Engineer: The target is ribose-5-phosphate isomerase: MSSYKLQNLKIPLLDLNEVDILDIYIDGADEINTKKYMIKGKGAALTREKIIASAAKKFICIVDSSKIVSVLGGVPLPIEVIPMARTIVSKRIVDLGGMPKYRKGVVTENGNILLDVHNLTIFNALALEREINNIPGVVTVGLFAHRSADLAIISGNQGIQVIE

The starting design is a 69-residue minibinder: MTEEEQRKSVKQFLEALKEALKPYKGKNFNIAITVRNISRVYKLSAEEILEKVRKFYEELKRIGIKFND

What does the site look like?

Analyst: It includes the target strand from I24 to D27, hydrophobic strand residues such as I60, I62, I153 and I160, and neighbouring loops and helices. All structures and binding outcomes here are computer predictions, with nothing measured.

Engineer: What does Q12I do in the binder's first helix?

Analyst: Predicted affinity is about the same. The binder has no reliable placement with either glutamine or isoleucine, so the start remains the running best.

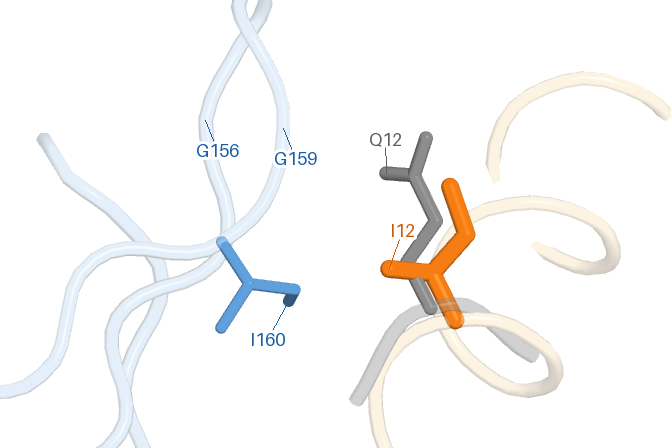
Q12I is shown near target G156, G159 and I160, with the old side chain gray, the new one orange and target residues blue. These views use one predicted model apiece and draw its polar contacts as dashes; some don't hold up in repeat predictions, and the text doesn't count them.

Engineer: And Q12E at the same position?

Analyst: Again, predicted affinity hardly moves. The glutamate is modelled against target I160, but that contact brings no clear advantage, and the start stays.

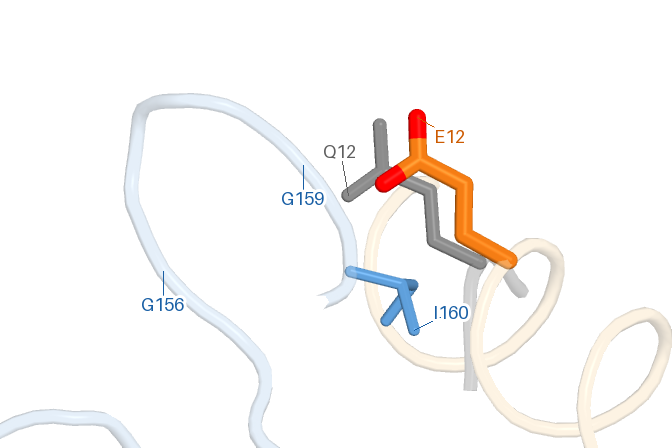
Q12E is shown with target G156, G159 and I160.

Engineer: How does F29I fare, in the loop before the binder's strand?

Analyst: Predicted affinity is far higher, making this the running best. The binder now has a well-defined placement, with I29 against target D23. A smaller, branched side chain may let the adjoining strand settle against the target, though there are no dependable phenylalanine contacts to compare.

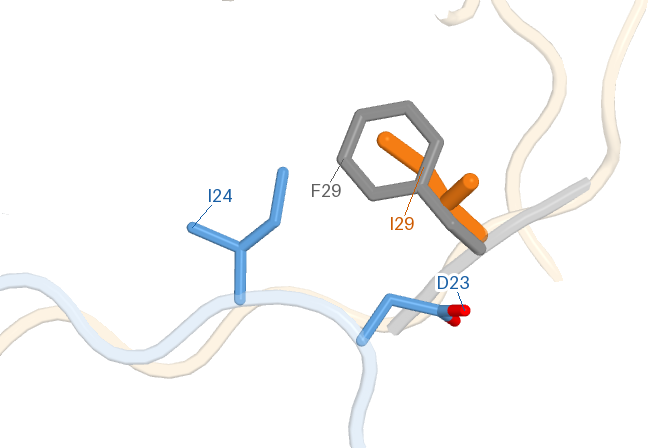
F29I appears beside target D23 and I24.

Engineer: With that carried forward, what about L21W in the first helix?

Analyst: It gives much lower predicted affinity. Leucine rests on target I24, whereas with tryptophan the binder loses its reliable placement. The large ring probably cannot fit that space, so leucine stays.

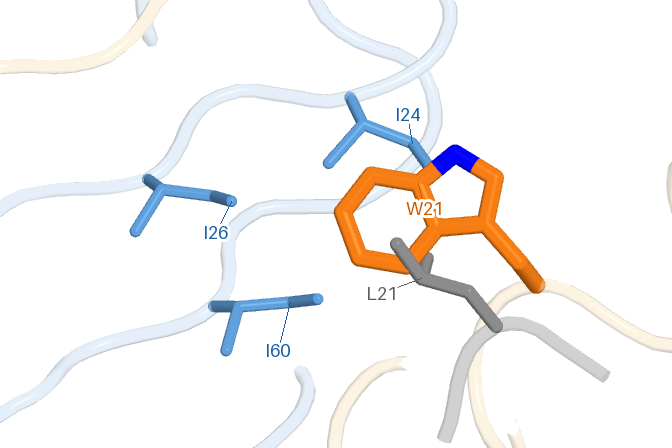
L21W is drawn with target I24, I26 and I60.

Engineer: What comes of T34W, just after the binder's strand?

Analyst: Predicted affinity is lower, and threonine stays. Tryptophan keeps the backbone hydrogen bond with target I26 and reaches target A45, E49 and I52, but gives up threonine's hydrogen bond to target D27. The binder shifts, and its A32 and L50 leave target L6 and Y4, respectively. The added packing seems not to repay that disturbance.

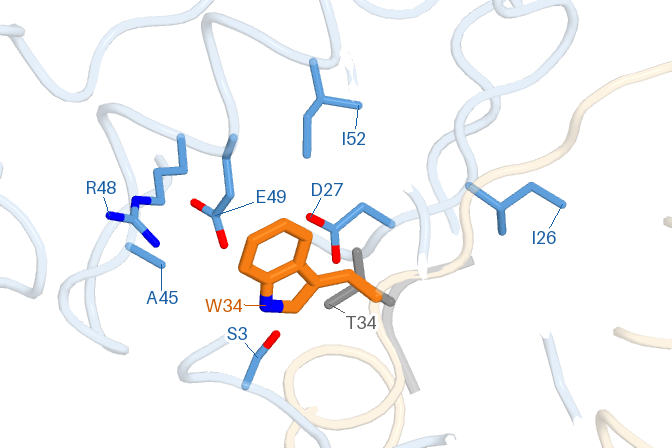
T34W is shown among target I26, D27, A45, E49 and I52.

Engineer: And I33Y, within the strand?

Analyst: Predicted affinity falls sharply. Isoleucine lies against target I26, while the tyrosine variant cannot be placed with confidence. A longer ring with a polar tip likely fits this hydrophobic contact poorly. I33 is retained.

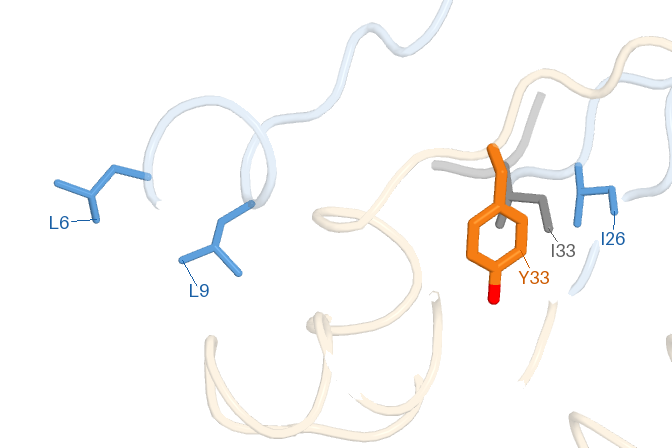
I33Y appears with target L6, L9 and I26.

Engineer: What does N30P do in that strand?

Analyst: It lowers predicted affinity, so asparagine stays. Proline preserves the backbone pairing with target D23 and I24 and packs against target V19, I21 and L22. However, asparagine's hydrogen bond to the target I21 backbone disappears, as does a further bond from the binder backbone to target D23. Proline lacks both a side-chain amide and a backbone NH, which may explain this. The binder also shifts, pulling its L17 and L21 off target I26 and I24.

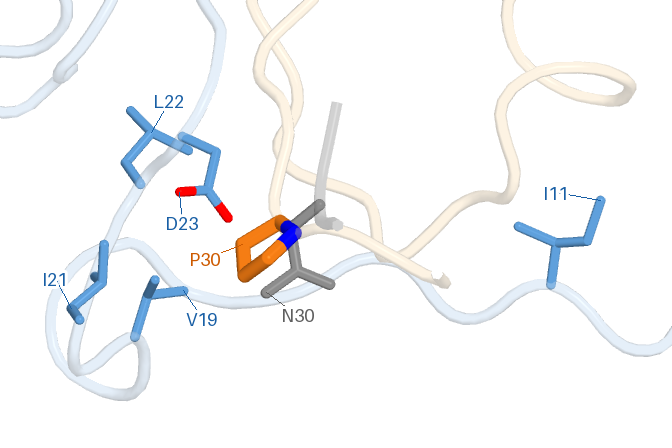
N30P is drawn beside target V19, I21, L22 and D23.

Engineer: How about A46Y in the third helix?

Analyst: Predicted affinity is higher, and F29I+A46Y becomes the running best. Alanine has no consistent contact, and tyrosine only grazes target Q7. Binder R54 gains packing against target L9, while binder A32 and L50 lose theirs against target L6 and Y4. These mixed changes do not clearly explain the gain.

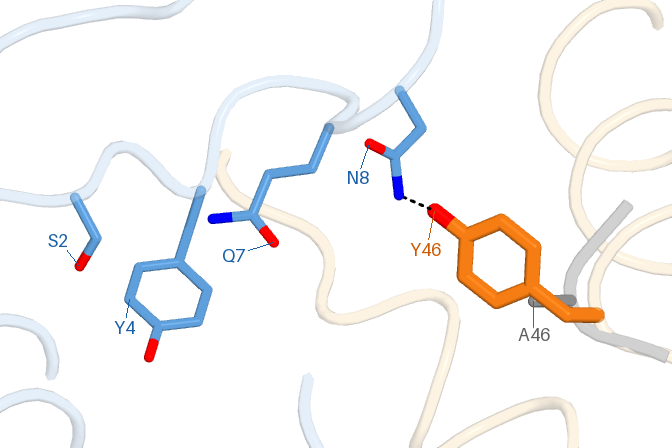
A46Y is shown with target S2, Y4, Q7 and N8.

Engineer: What happens with Y42N in the second helix?

Analyst: This round yields lower predicted affinity. Tyrosine packs against target S155 and hydrogen-bonds to it, while asparagine, probably too short, makes no lasting contact. Binder V41 and R54 also lose packing. New contacts from binder F13 and a salt bridge between binder R40 and target D30 apparently do not compensate, so Y42 stays.

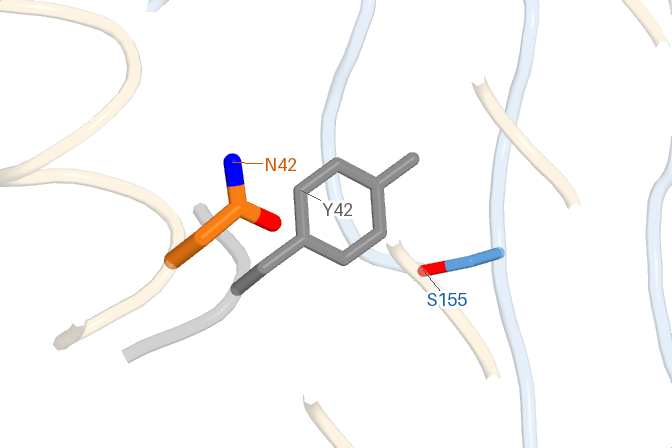
Y42N appears beside target S155.

Engineer: And F13A, back in the first helix?

Analyst: Predicted affinity is much higher, so F13A joins the running best. Phenylalanine presses on target I62 and I153, which alanine only brushes. Meanwhile binder S9 gains hydrogen bonds to the side chain and backbone of target S155, and binder M1 meets target D64. Binder Y42 loses its bond to that serine, and binder V41 and R54 lose some packing. Removing the ring plausibly lets the first helix sit closer, outweighing those losses.

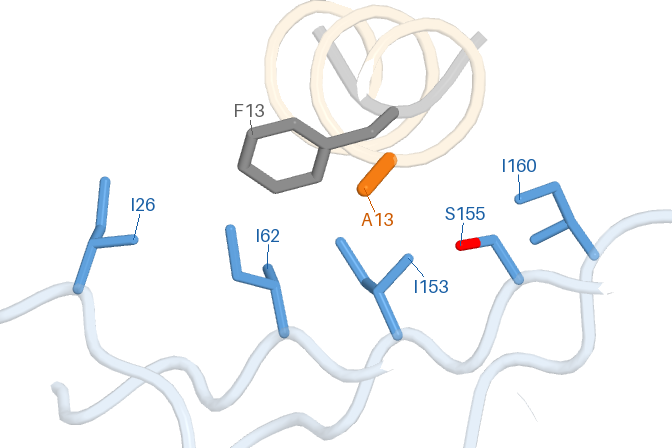
F13A is drawn with target I26, I62, I153, S155 and I160.

Engineer: On that background, what does Y57L do in the third helix?

Analyst: Predicted affinity is essentially unchanged. Tyrosine's glancing contact with target K10 gives way to leucine packing against target L9, and binder I31 meets target I26. The substitution is not carried forward.

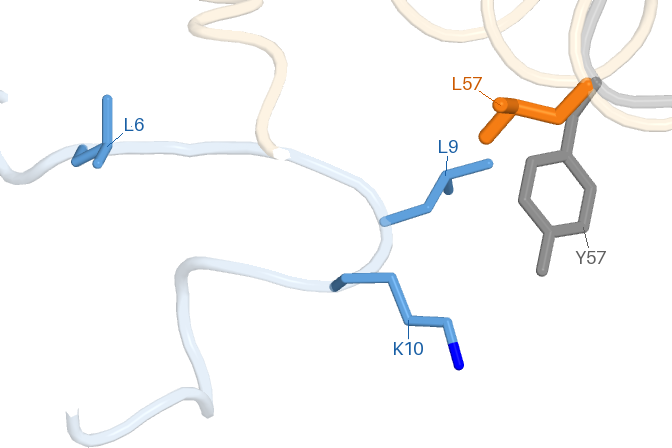
Y57L is shown near target L6, L9 and K10.

Engineer: What about N28T, in the loop before the strand?

Analyst: It leaves predicted affinity about level. Both residues merely skim target D23, which suggests little depends on this side chain. Asparagine stays.

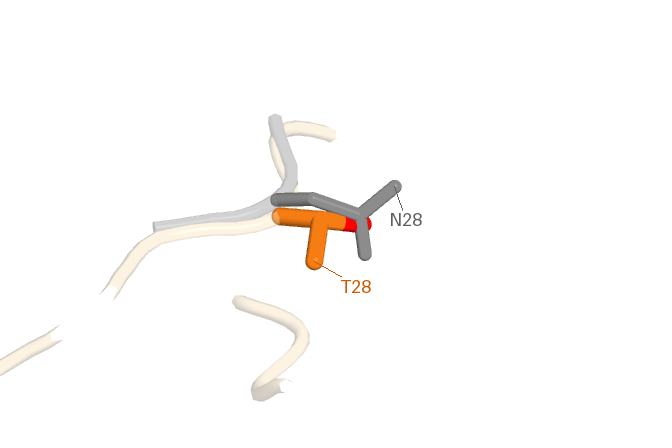
N28T is shown with no target residue close enough to draw.

Engineer: And A20I in the first helix?

Analyst: There is no appreciable change in predicted affinity. Alanine only just reaches target L151, whereas isoleucine packs against target L151 and I153, and binder A13 settles on target I62. The hydrophobic patch seems to accept the extra bulk without rewarding it, so A20 remains.

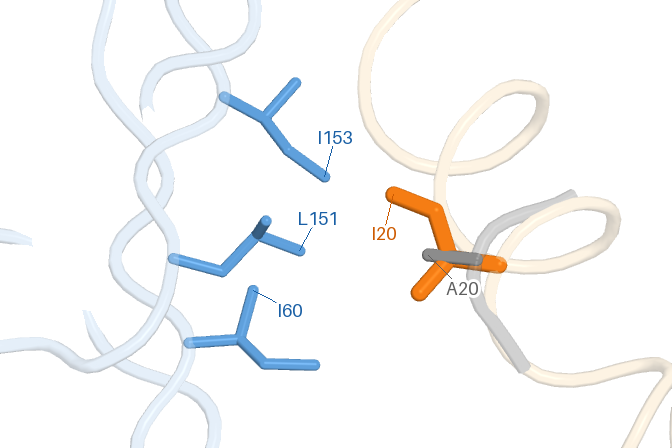
A20I appears with target I60, L151 and I153.

Engineer: How does Y57G compare with the running best?

Analyst: Predicted affinity is similar, and tyrosine stays. Glycine gives up the faint contact with target K10. Together with the leucine result, this suggests position 57 contributes little to the interface.

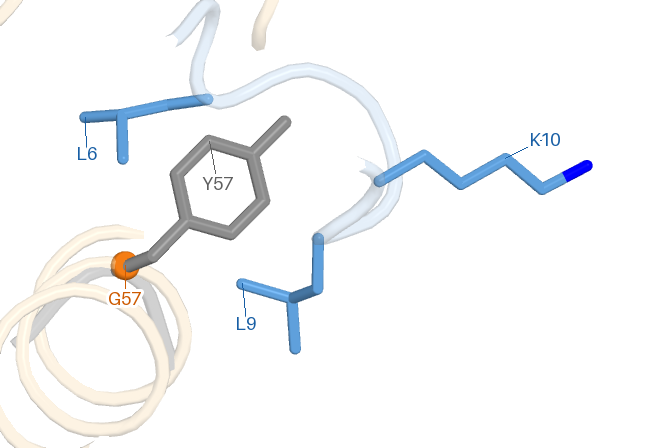
Y57G is drawn near target L6, L9 and K10.

Engineer: What does Q12S do in the first helix?

Analyst: Predicted affinity holds steady. Serine lies against target I160 just as glutamine does. In the second helix, binder N37 trades a hydrogen bond with target G28 for one with target E49, binder V41 gains packing and binder I38 loses some. With no net benefit, Q12 stays.

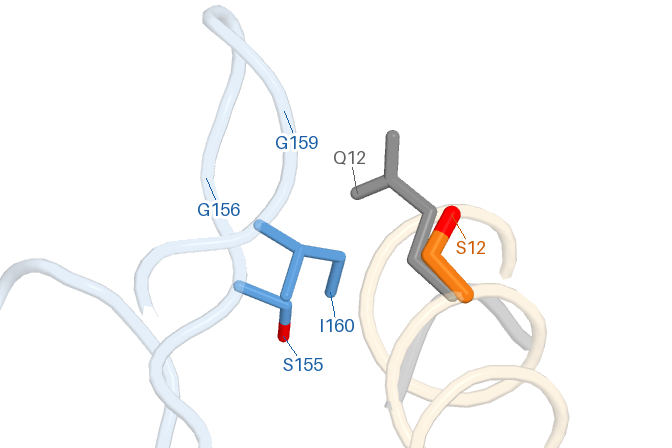
Q12S is shown with target S155, G156, G159 and I160.

Engineer: And V53M in the third helix?

Analyst: It makes little difference to predicted affinity. Neither side chain keeps in contact with the target, although binder V41 gains packing against target V63. Valine is kept.

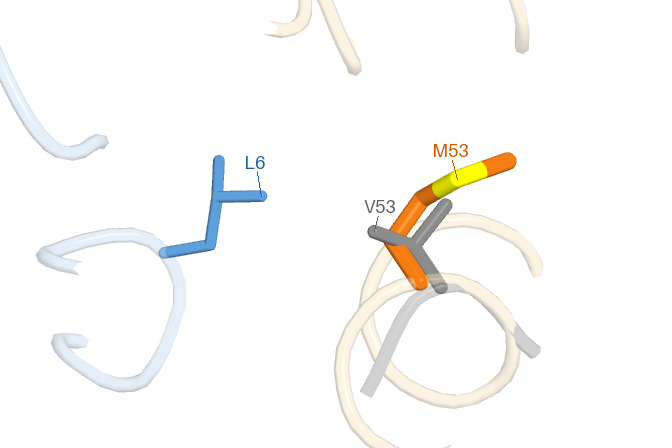
V53M appears near target L6.

Engineer: What comes of I38Y in the second helix?

Analyst: Predicted affinity is far lower. Isoleucine rests on target D27, while tyrosine packs against target I26, D27, G28 and I62 and hydrogen-bonds to the backbone there. Despite other gains, binder S9 loses hydrogen bonds with target S155, and binder M1 leaves target D64. The ring may win its local contacts at the expense of the first helix's seating, so I38 stays.

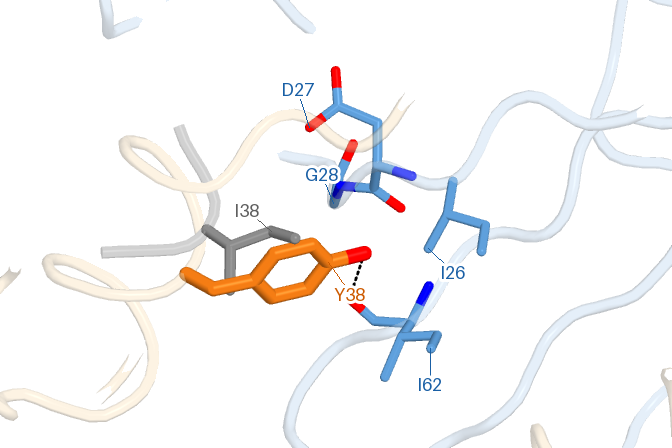
I38Y is drawn among target I26, D27, G28 and I62.

Engineer: How about T34S, after the strand?

Analyst: Predicted affinity is comparable, and threonine remains. Serine preserves both the backbone bond with target I26 and the hydrogen bond to target D27. Set beside tryptophan, this suggests that a small hydroxyl side chain suits the position and threonine's methyl is dispensable.

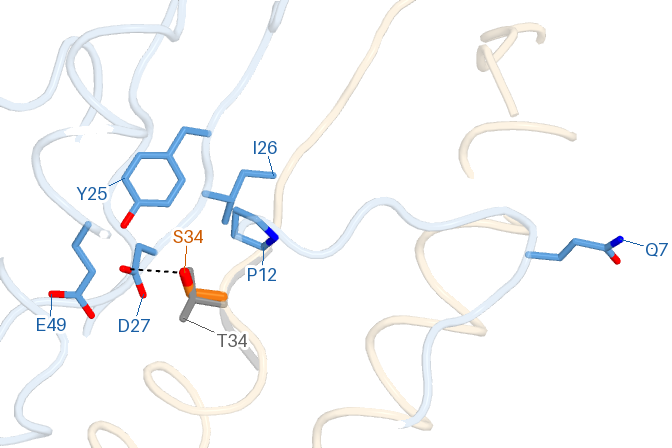
T34S is shown with target Y25, I26, D27 and E49.

Engineer: And A32S, within the strand?

Analyst: Predicted affinity stays about where it is. Like alanine, serine packs against target L22 and pairs with the backbone of target I24 and I26, while some second-helix contacts rearrange. Either small residue appears compatible with the pairing, and alanine is kept.

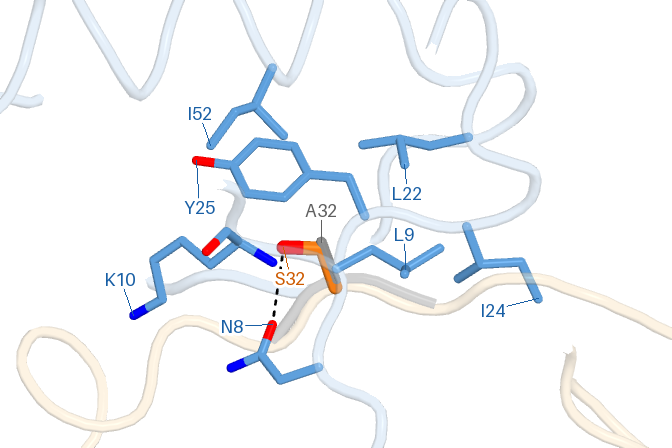
A32S appears with target L9, L22, I24, Y25 and I52.

Engineer: Which design comes out best overall?

Analyst: It is F13A+F29I+A46Y, with far higher predicted affinity than the start: MTEEEQRKSVKQALEALKEALKPYKGKNINIAITVRNISRVYKLSYEEILEKVRKFYEELKRIGIKFND

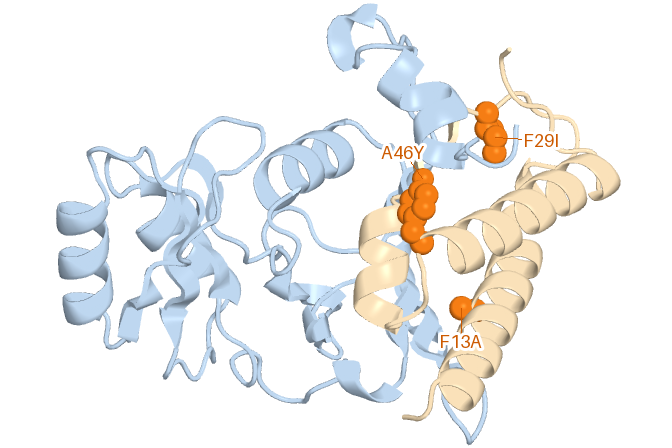
The whole final complex shows the target in pale blue and the binder in pale orange, with side chains that differ from the start as orange spheres.

Engineer: So what does this target want from a binder?

Analyst: The predictions favor backbone pairing between binder positions 30, 32 and 34 and target D23, I24 and I26. That goes with a hydrogen-bonding asparagine at 30, a small residue at 32, and threonine or serine at 34 for target D27. Around it, they favor aliphatic side chains at binder 21, 29 and 33, while binder A16 and L17 cover the patch around target I153.

Alanine is favored over phenylalanine at binder 13, apparently letting binder S9 reach target S155. In the second helix, binder N37 hydrogen-bonds to target D27, binder R40 forms a salt bridge with target D30, and a tyrosine at 42 reaches target I62, V63 and D64. Tyrosine is also favored at binder 46, for unclear reasons, while binder 12, 20, 28, 53 and 57 are indifferent to the substitutions tried.

The predictions disfavor proline at binder 30, shortening 42 to asparagine, and the large aromatics tried at 21, 33, 34 and 38. Extra local contacts seem to be worth little when they disturb how the rest of the binder sits.